# Nanobody mutations against the copper chaperone PCu(A)C

The target is the copper chaperone PCu(A)C from Ahrensia marina.

Target sequence: MSVAEDMIQSGRVQVQSSWARASVGTMRPTAAYMTLQNTGDQPIVVSAIESEISGKISMHQTVVNAEGISTMRPLKSIDLAPGEKFEFAPGNHHIMIMELKKALVKDKKFSLKLVFEDKSEKIVEVPVLGMGARSLGEK

Starting nanobody, numbered sequentially along the chain: EVQLVESGGGLVQPGGSLRLSCVGSGRIFSDYKVGWYRQAPGQEPEFLARINDDDYAVYADSVKGRFTISRDLAKSTVYLQMDYLKPEDTAVYYCNARDIFTGKAAWGQGTQVTVSS

Folding the sequences together gives this model.
């Protein structure tokens, strides 16, 4: 990684284990997952996720109350301290992909764009798995 | 826009303790992620700790085990307890608050901490 890339937020992030569920046509939302790590020595903030294949993408957190009931709360941003990892995984955090312009089809790929607070960007290639997939290994 | 005021800085001997406060004027902190940073002259700010809206806390390795971040929502205040202070901890300490709904952040004006014999 060059010193210039390390000075912008997108150059400090490493993305691992990206995947998404296939969609039911274009009318129903689907979800994508990945692990982010800040590999730099300065904080980063992911402020949005975008894609040409969707009109609306949002990040969500699953919150479990004291009674064991799960609810979902939107996340406007992801703050990563130096060295910190953040995992989107089923049952925890997810990237909700809504208003699809075309169906996400098993065994195809699409791009997600991570947008950072300093307006730098990182493109992530995302393989599409089956509608019931719960991890990257369930192709 | 939230206004932040830091306090509790001062002169302390090596090995001593201080507790810094960050008070959010006119706002309840329940919907904010609040962090502490420090800066020596001519240096980039150094991240120290962040407390999320759900009380999850993150610490920089350089202060883990010595500093503790906490909050009192009724007082709209976030604290940084600093123990076993070293001369290297000398800096101006700033708090930063990010609104979880808008993503917008604000900084305080800072409080000086000096660790010296």
């Amino acid at each position: 990684m060059s010193v210039a890339e390390d000075m912008i937020q997108s150059g400090r992030v490493q993305v691992q284990s990206s995947w998404a569920r296939a969609s039911v046509g274009t009318m129903r939302p689907t979800a994508a997952y990945m692990t982010l790590q800040n590999t730099g020595d300065q904080p980063i903030v992911v402020s949005a996720i975008e894609s040409e294949i969707s009109g609306k993408i949002s990040m969500h957190q699953t919150v479990v109350n004291a009674e064991g009931i799960s609810t979902m709360r939107p996340l406007k941003s992801i703050d990563l301290a130096p060295g910190e990892k953040f995992e989107f995984a089923p049952g925890n955090h997810h990237i909700m992909i809504m208003e699809l312009k075309k169906a996400l089809v098993k065994d195809k790929k699409f791009s997600l764009k991570l947008v950072f607070e300093d307006k730098s960007e990182k493109i992530v290639e995302v393989p599409v798995l089956g509608m019931g997939a719960r991890s990257l290994g369930e192709k | 826009e939230v206004q932040l005021v830091e306090s509790g800085g001062g002169l302390v001997q090596p090995g001593g303790s201080l507790r810094l406060s960050c008070v959010g004027s006119g706002r309840i902190f329940s919907d904010y992620k609040v962090g502490w940073y420090r800066q020596a002259p001519g240096q980039e700010p150094e991240f120290l700790a962040r407390i999320n809206d759900d009380d999850y806390a993150v610490y920089a390795d350089s202060v883990k085990g010595r500093f503790t971040i906490s909050r009192d929502l009724a007082k709209s205040t976030v604290y940084l307890q600093m123990d076993y202070l070293k001369p290297e901890d000398t800096a101006v300490y700033y708090c930063n608050a990010r609104d979880i709904f808008t993503g917008k952040a604000a900084w305080g004006q800072g409080t000086q901490v000096t660790v010296s014999s």

All structures and effects on binding described here come from computation, and none has been measured in an experiment.

## T102P

T102P, in the nanobody's CDR3, is predicted to bind far worse than the starting design. Thr102 only grazes target Lys76, and the proline variant cannot be placed reliably on the target. Such a faint contact hardly explains the loss. Proline restricts the backbone and removes its NH, so a distorted loop is a plausible cause. Thr102 stays.

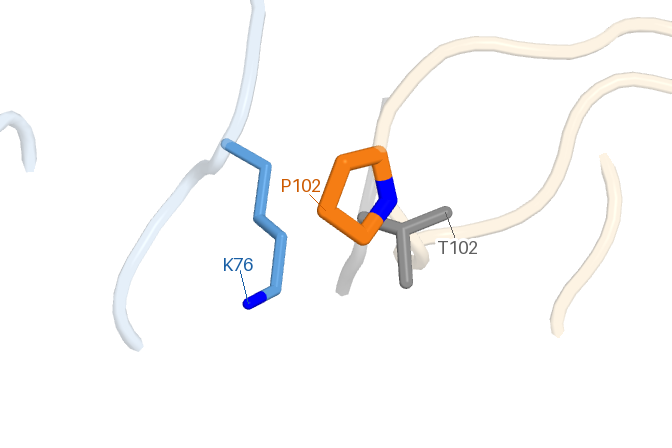
T102P beside target Lys76, with the old side chain gray, the new one orange and target residues blue. The close-ups each come from a single predicted structure, whose polar contacts are dashed; a bond that most other predictions lack is treated as absent in the text.

## V58Y

With V58Y in CDR2, computed binding goes up sharply over the starting design. Val58 rests against target Glu84, while the longer tyrosine covers both Glu84 and Ala81.

The pose also shifts, and the nanobody's basic residues trade partners. Its Arg50 moves its salt bridge from target Glu84 to Asp79. Its Lys33 does the reverse, while gaining a hydrogen bond to the Asp79 backbone. Framework Phe47 loses contact with target Ala81. The benefit may come from the ring's broader coverage, the rearranged charges or both. This variant becomes the best design so far.

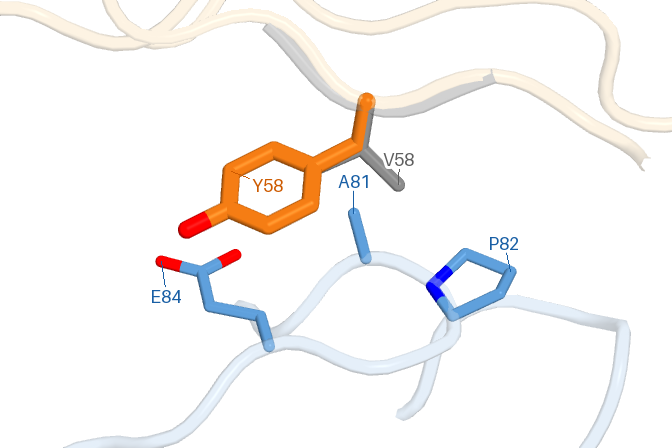
V58Y with target Ala81, Pro82 and Glu84, the old binder laid onto the new pose.

## D99H and I100V

Predicted affinity increases when D99H and I100V are added to CDR3. Asp99 has no consistent target contact, and His99 just brushes target Arg73. Val100 keeps the same light touch on target Leu75 and Ser77 that isoleucine has.

These contacts explain little. Removing a negative charge next to the nanobody's Arg98, which binds acidic residues, might help, but neither mutation is tested alone. Both are carried forward.

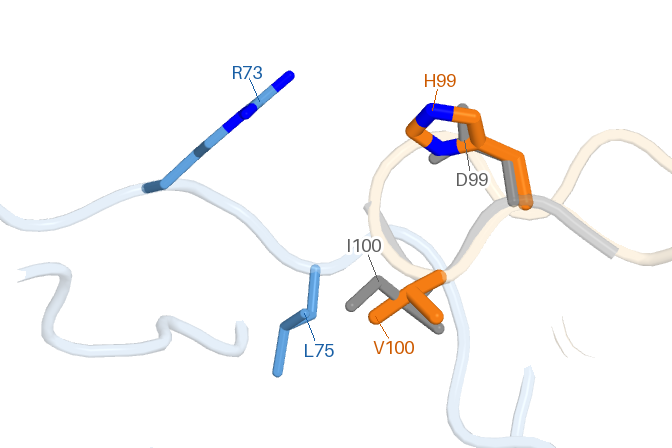
D99H and I100V near target Arg73 and Leu75.

## R98K

R98K is expected to hurt badly relative to the best design so far. In CDR3, Arg98 lies against target Val45 and Asp79 and forms salt bridges with Asp79 and Glu117. Lysine holds on to Asp79 but loses Val45 and Glu117. The nanobody's Arg50 picks up extra contacts with target Asp79 and Glu84, which do not make up the difference.

Positive charge alone is evidently not enough. Arginine's long reach and broad guanidinium group probably let it span both carboxylates, so Arg98 is kept.

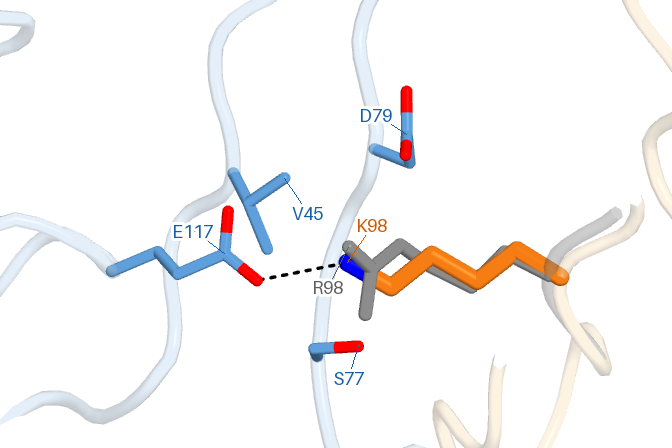
R98K among target Val45, Ser77, Asp79 and Glu117.

## G103S

G103S leaves computed binding about level with the best design so far. Gly103, in CDR3, skims target Lys76 and Ser77, and serine adds a hydrogen bond to Ser77. A hydrogen bond at the rim of an interface may simply replace one to water, for little net gain. The mutation is not adopted.

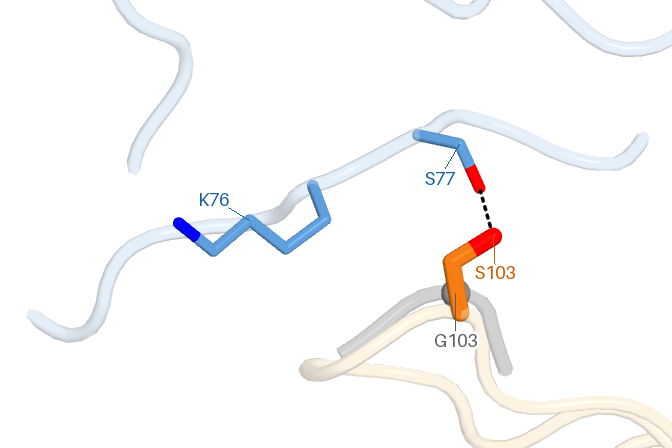
G103S next to target Lys76 and Ser77.

## N52P and F101M

The variant combining N52P and F101M is predicted to bind much worse than the best design so far. In CDR2, Asn52 hydrogen-bonds to target Glu84. In CDR3, Phe101 nestles against target Gln61, Val63, Arg73 and Leu75, and its backbone hydrogen-bonds to that of Lys76.

The variant has no dependable modelled pose. Proline cannot donate a hydrogen bond and methionine lacks a flat, rigid ring, so either could be responsible. Neither is kept.

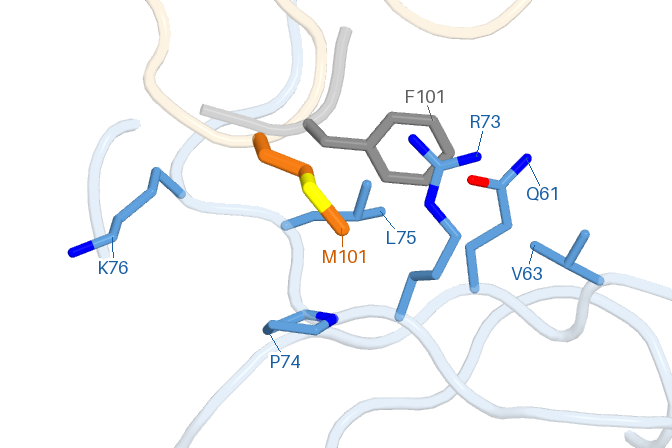
F101M with target Gln61, Val63, Arg73, Pro74, Leu75 and Lys76.

## N52H and R98T

Pairing N52H with R98T sends computed binding steeply down from the best design so far. The binding mode becomes uncertain, so the new contacts are unknown. Threonine is too short and too neutral to reproduce Arg98's salt bridges with target Asp79 and Glu117, which fits the result with lysine. Histidine may also disturb Asn52's hydrogen bond to target Glu84, but its share cannot be separated. Both are dropped.

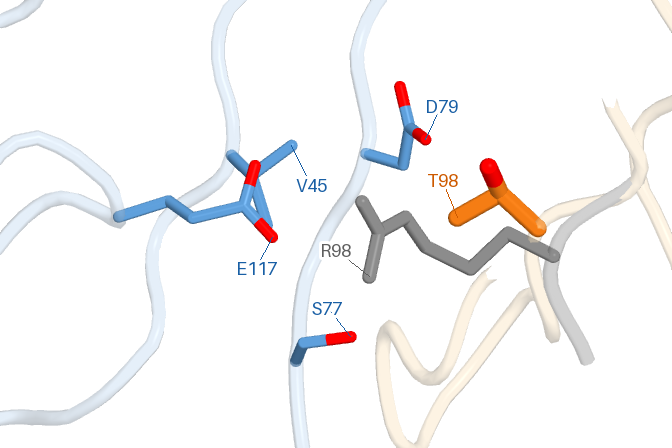
R98T with target Val45, Ser77, Asp79 and Glu117, the variant laid onto the earlier design's pose.

## N52Y and G103S

Predicted affinity falls far below the best design so far with N52Y and G103S, and no convincing complex emerges. Since G103S alone is roughly neutral, suspicion falls on N52Y. A bulky ring may not fit where asparagine's compact amide meets target Glu84. The nanobody retains Asn52 and Gly103.

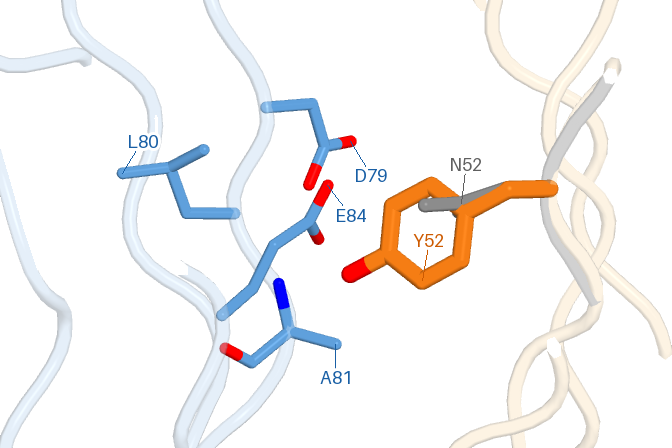
N52Y near target Asp79, Leu80, Ala81 and Glu84, the variant laid onto the earlier design's pose.

## R50H and Y58W

Together, the CDR2 mutations R50H and Y58W are expected to hurt severely compared with the best design so far. Arg50 forms a salt bridge with target Asp79 and leans on Ala81, while Tyr58 covers Ala81 and Glu84. The variant's placement is unreliable. Histidine is shorter than arginine and mostly uncharged, and tryptophan could crowd the same patch, so the blame cannot be assigned. Neither goes forward.

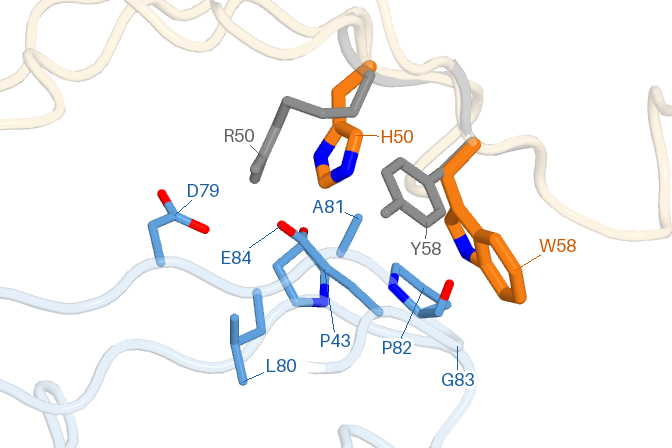
R50H and Y58W with target Pro43 and the stretch from Asp79 to Glu84, the variant laid onto the earlier design's pose.

## R50N and H99Q

Computed binding drops heavily from the best design so far when R50N accompanies H99Q, and the pose is again in doubt. Asparagine cannot replace Arg50's salt bridge to target Asp79, whereas His99 has only a marginal contact with target Arg73 to lose. That makes R50N the likelier cause, although it is not isolated. Both are discarded.

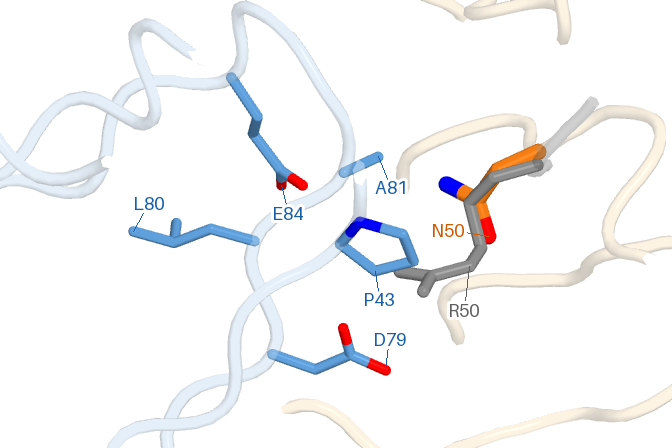
R50N with target Pro43, Asp79, Leu80, Ala81 and Glu84.

## R50H and G103Q

A variant carrying R50H and G103Q is predicted to bind far worse than the best design so far, with no trustworthy pose. Glutamine adds bulk where Gly103 sits close to target Lys76 and Ser77, which could contribute. Still, every variant lacking Arg50 suffers a large predicted loss whatever its other mutation, suggesting that the charge pair with target Asp79 matters. Arg50 and Gly103 remain.

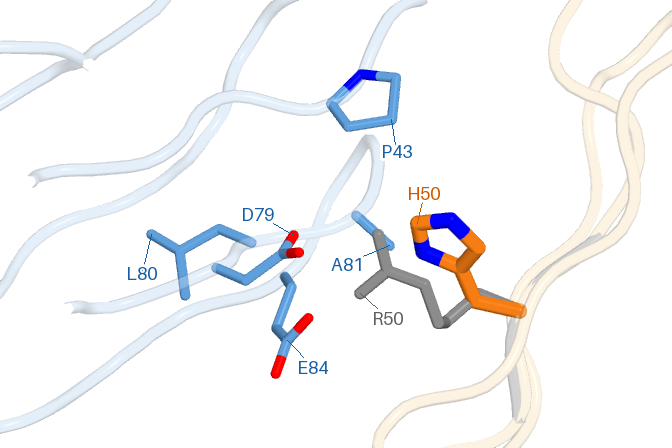
R50H with target Pro43, Asp79, Leu80, Ala81 and Glu84, the variant laid onto the earlier design's pose.

## Y58E and F101Y

For Y58E with F101Y, predicted affinity decreases greatly against the best design so far. The model settles on no clear arrangement. Glutamate removes the Tyr58 ring and would put a negative charge beside target Glu84. Tyrosine at 101 adds a hydroxyl where phenylalanine meets target Gln61, Val63, Arg73 and Leu75, perhaps without room or a partner for it. Either could hurt, and both are left out.

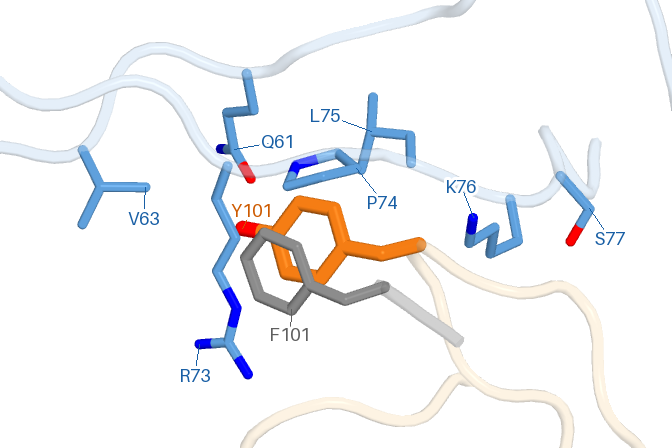
F101Y with target Gln61, Val63 and Arg73 through Ser77, the variant laid onto the earlier design's pose.

## Y56K and A57T

Y56K and A57T, both in CDR2, are expected to help relative to the best design so far. Neither position makes a lasting target contact before or after, so contacts do not explain the gain. Lysine might complement the target's acidic patch from a distance, or threonine might steady the backbone next to the nanobody's Tyr58, but these are guesses. The pair is carried forward as the new best design so far.

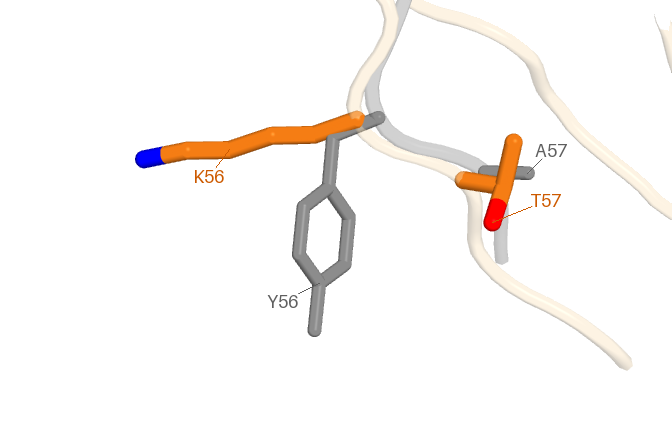
Y56K and A57T, with no target residue close enough to be drawn.

## D53N and G103S

Computed binding is essentially unchanged from the best design so far with D53N and G103S. Asp53, in CDR2, forms a salt bridge with target Arg73 in the starting design, but here neither it nor asparagine engages the target consistently. Ser103 again hydrogen-bonds to target Ser77 with no evident benefit. Neither mutation is adopted.

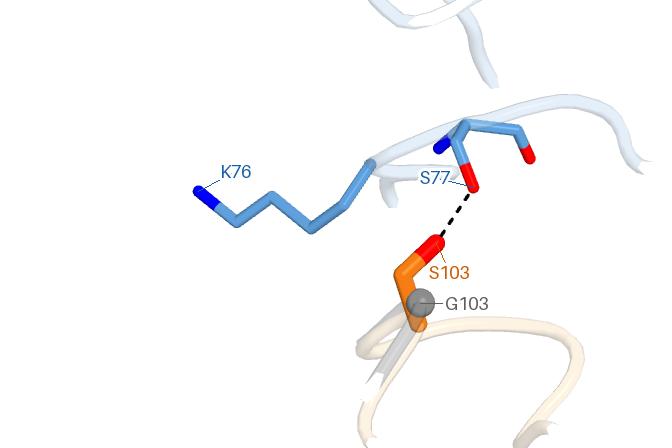
G103S alongside target Lys76 and Ser77.

## Y58V and F101Y

Y58V with F101Y is predicted to bind much worse than the best design so far, leaving the pose unresolved. Restoring valine presumably gives up the earlier gain from Tyr58 over target Ala81 and Glu84. The added hydroxyl at 101 may also upset Phe101's fit against target Gln61, Arg73 and Leu75, but F101Y is never tested alone. Both are set aside.

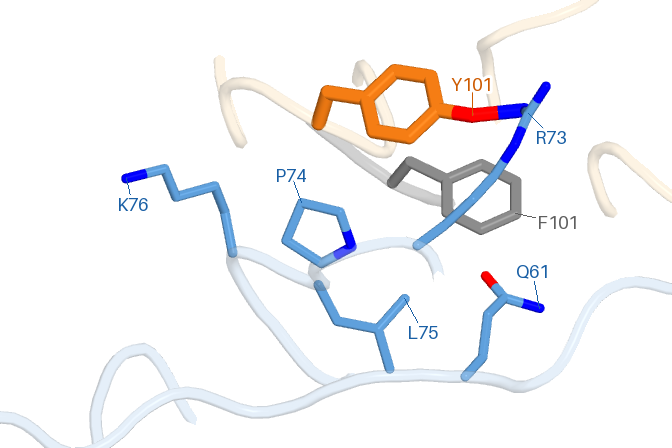
F101Y with target Gln61, Arg73, Pro74, Leu75 and Lys76.

## The resulting design

The best design overall carries Y56K, A57T, V58Y, D99H and I100V. It is predicted to bind far better than the starting nanobody, and its interface is modelled with confidence.

Final sequence: EVQLVESGGGLVQPGGSLRLSCVGSGRIFSDYKVGWYRQAPGQEPEFLARINDDDKTYYADSVKGRFTISRDLAKSTVYLQMDYLKPEDTAVYYCNARHVFTGKAAWGQGTQVTVSS

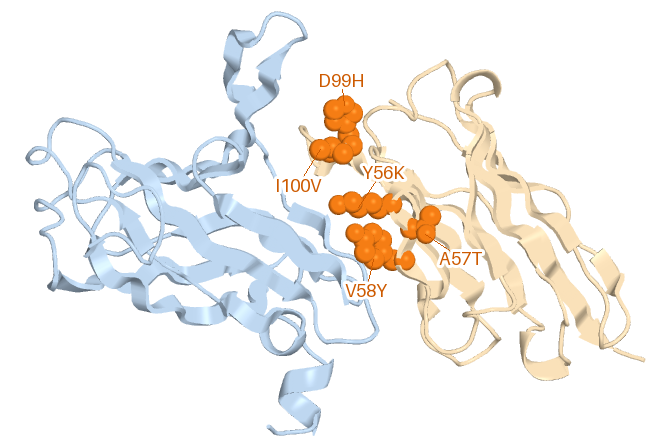
The whole final complex, with the target pale blue, the binder pale orange and side chains that differ from the start as orange spheres.

## What this target wants from a binder

The predictions favor positive and hydrogen-bonding side chains facing the target's Asp79, Glu84 and Glu117. The clearest case is the nanobody's Arg98, which links Asp79 and Glu117 and cannot be matched by lysine. Its Arg50 also pairs with Asp79, its Lys33 engages Glu84 and the Asp79 backbone, and its Asn52 offers Glu84 a small amide. Arg50 and Asn52 look worth preserving, though they are only changed alongside other mutations.

Aromatic rings supply much of the remaining modelled interface. The nanobody's Tyr58 covers target Ala81 and Glu84 and is strongly favored over valine. Its Phe101 sits against Gln61, Arg73 and Leu75, with a backbone hydrogen bond to Lys76. In the framework, Tyr37 meets target Pro43 and Phe47 meets Pro43, Ala81 and Pro82, although these, like Lys33, are never varied.

The predictions argue against proline at nanobody position 102 and against replacing either interface arginine. Less directly, they discourage changing Asn52, Tyr58 or Phe101. Serine at 103 brings no expected gain, while the paired changes at 56 and 57 and at 99 and 100 suggest that positions with little or no target contact are still worth exploring.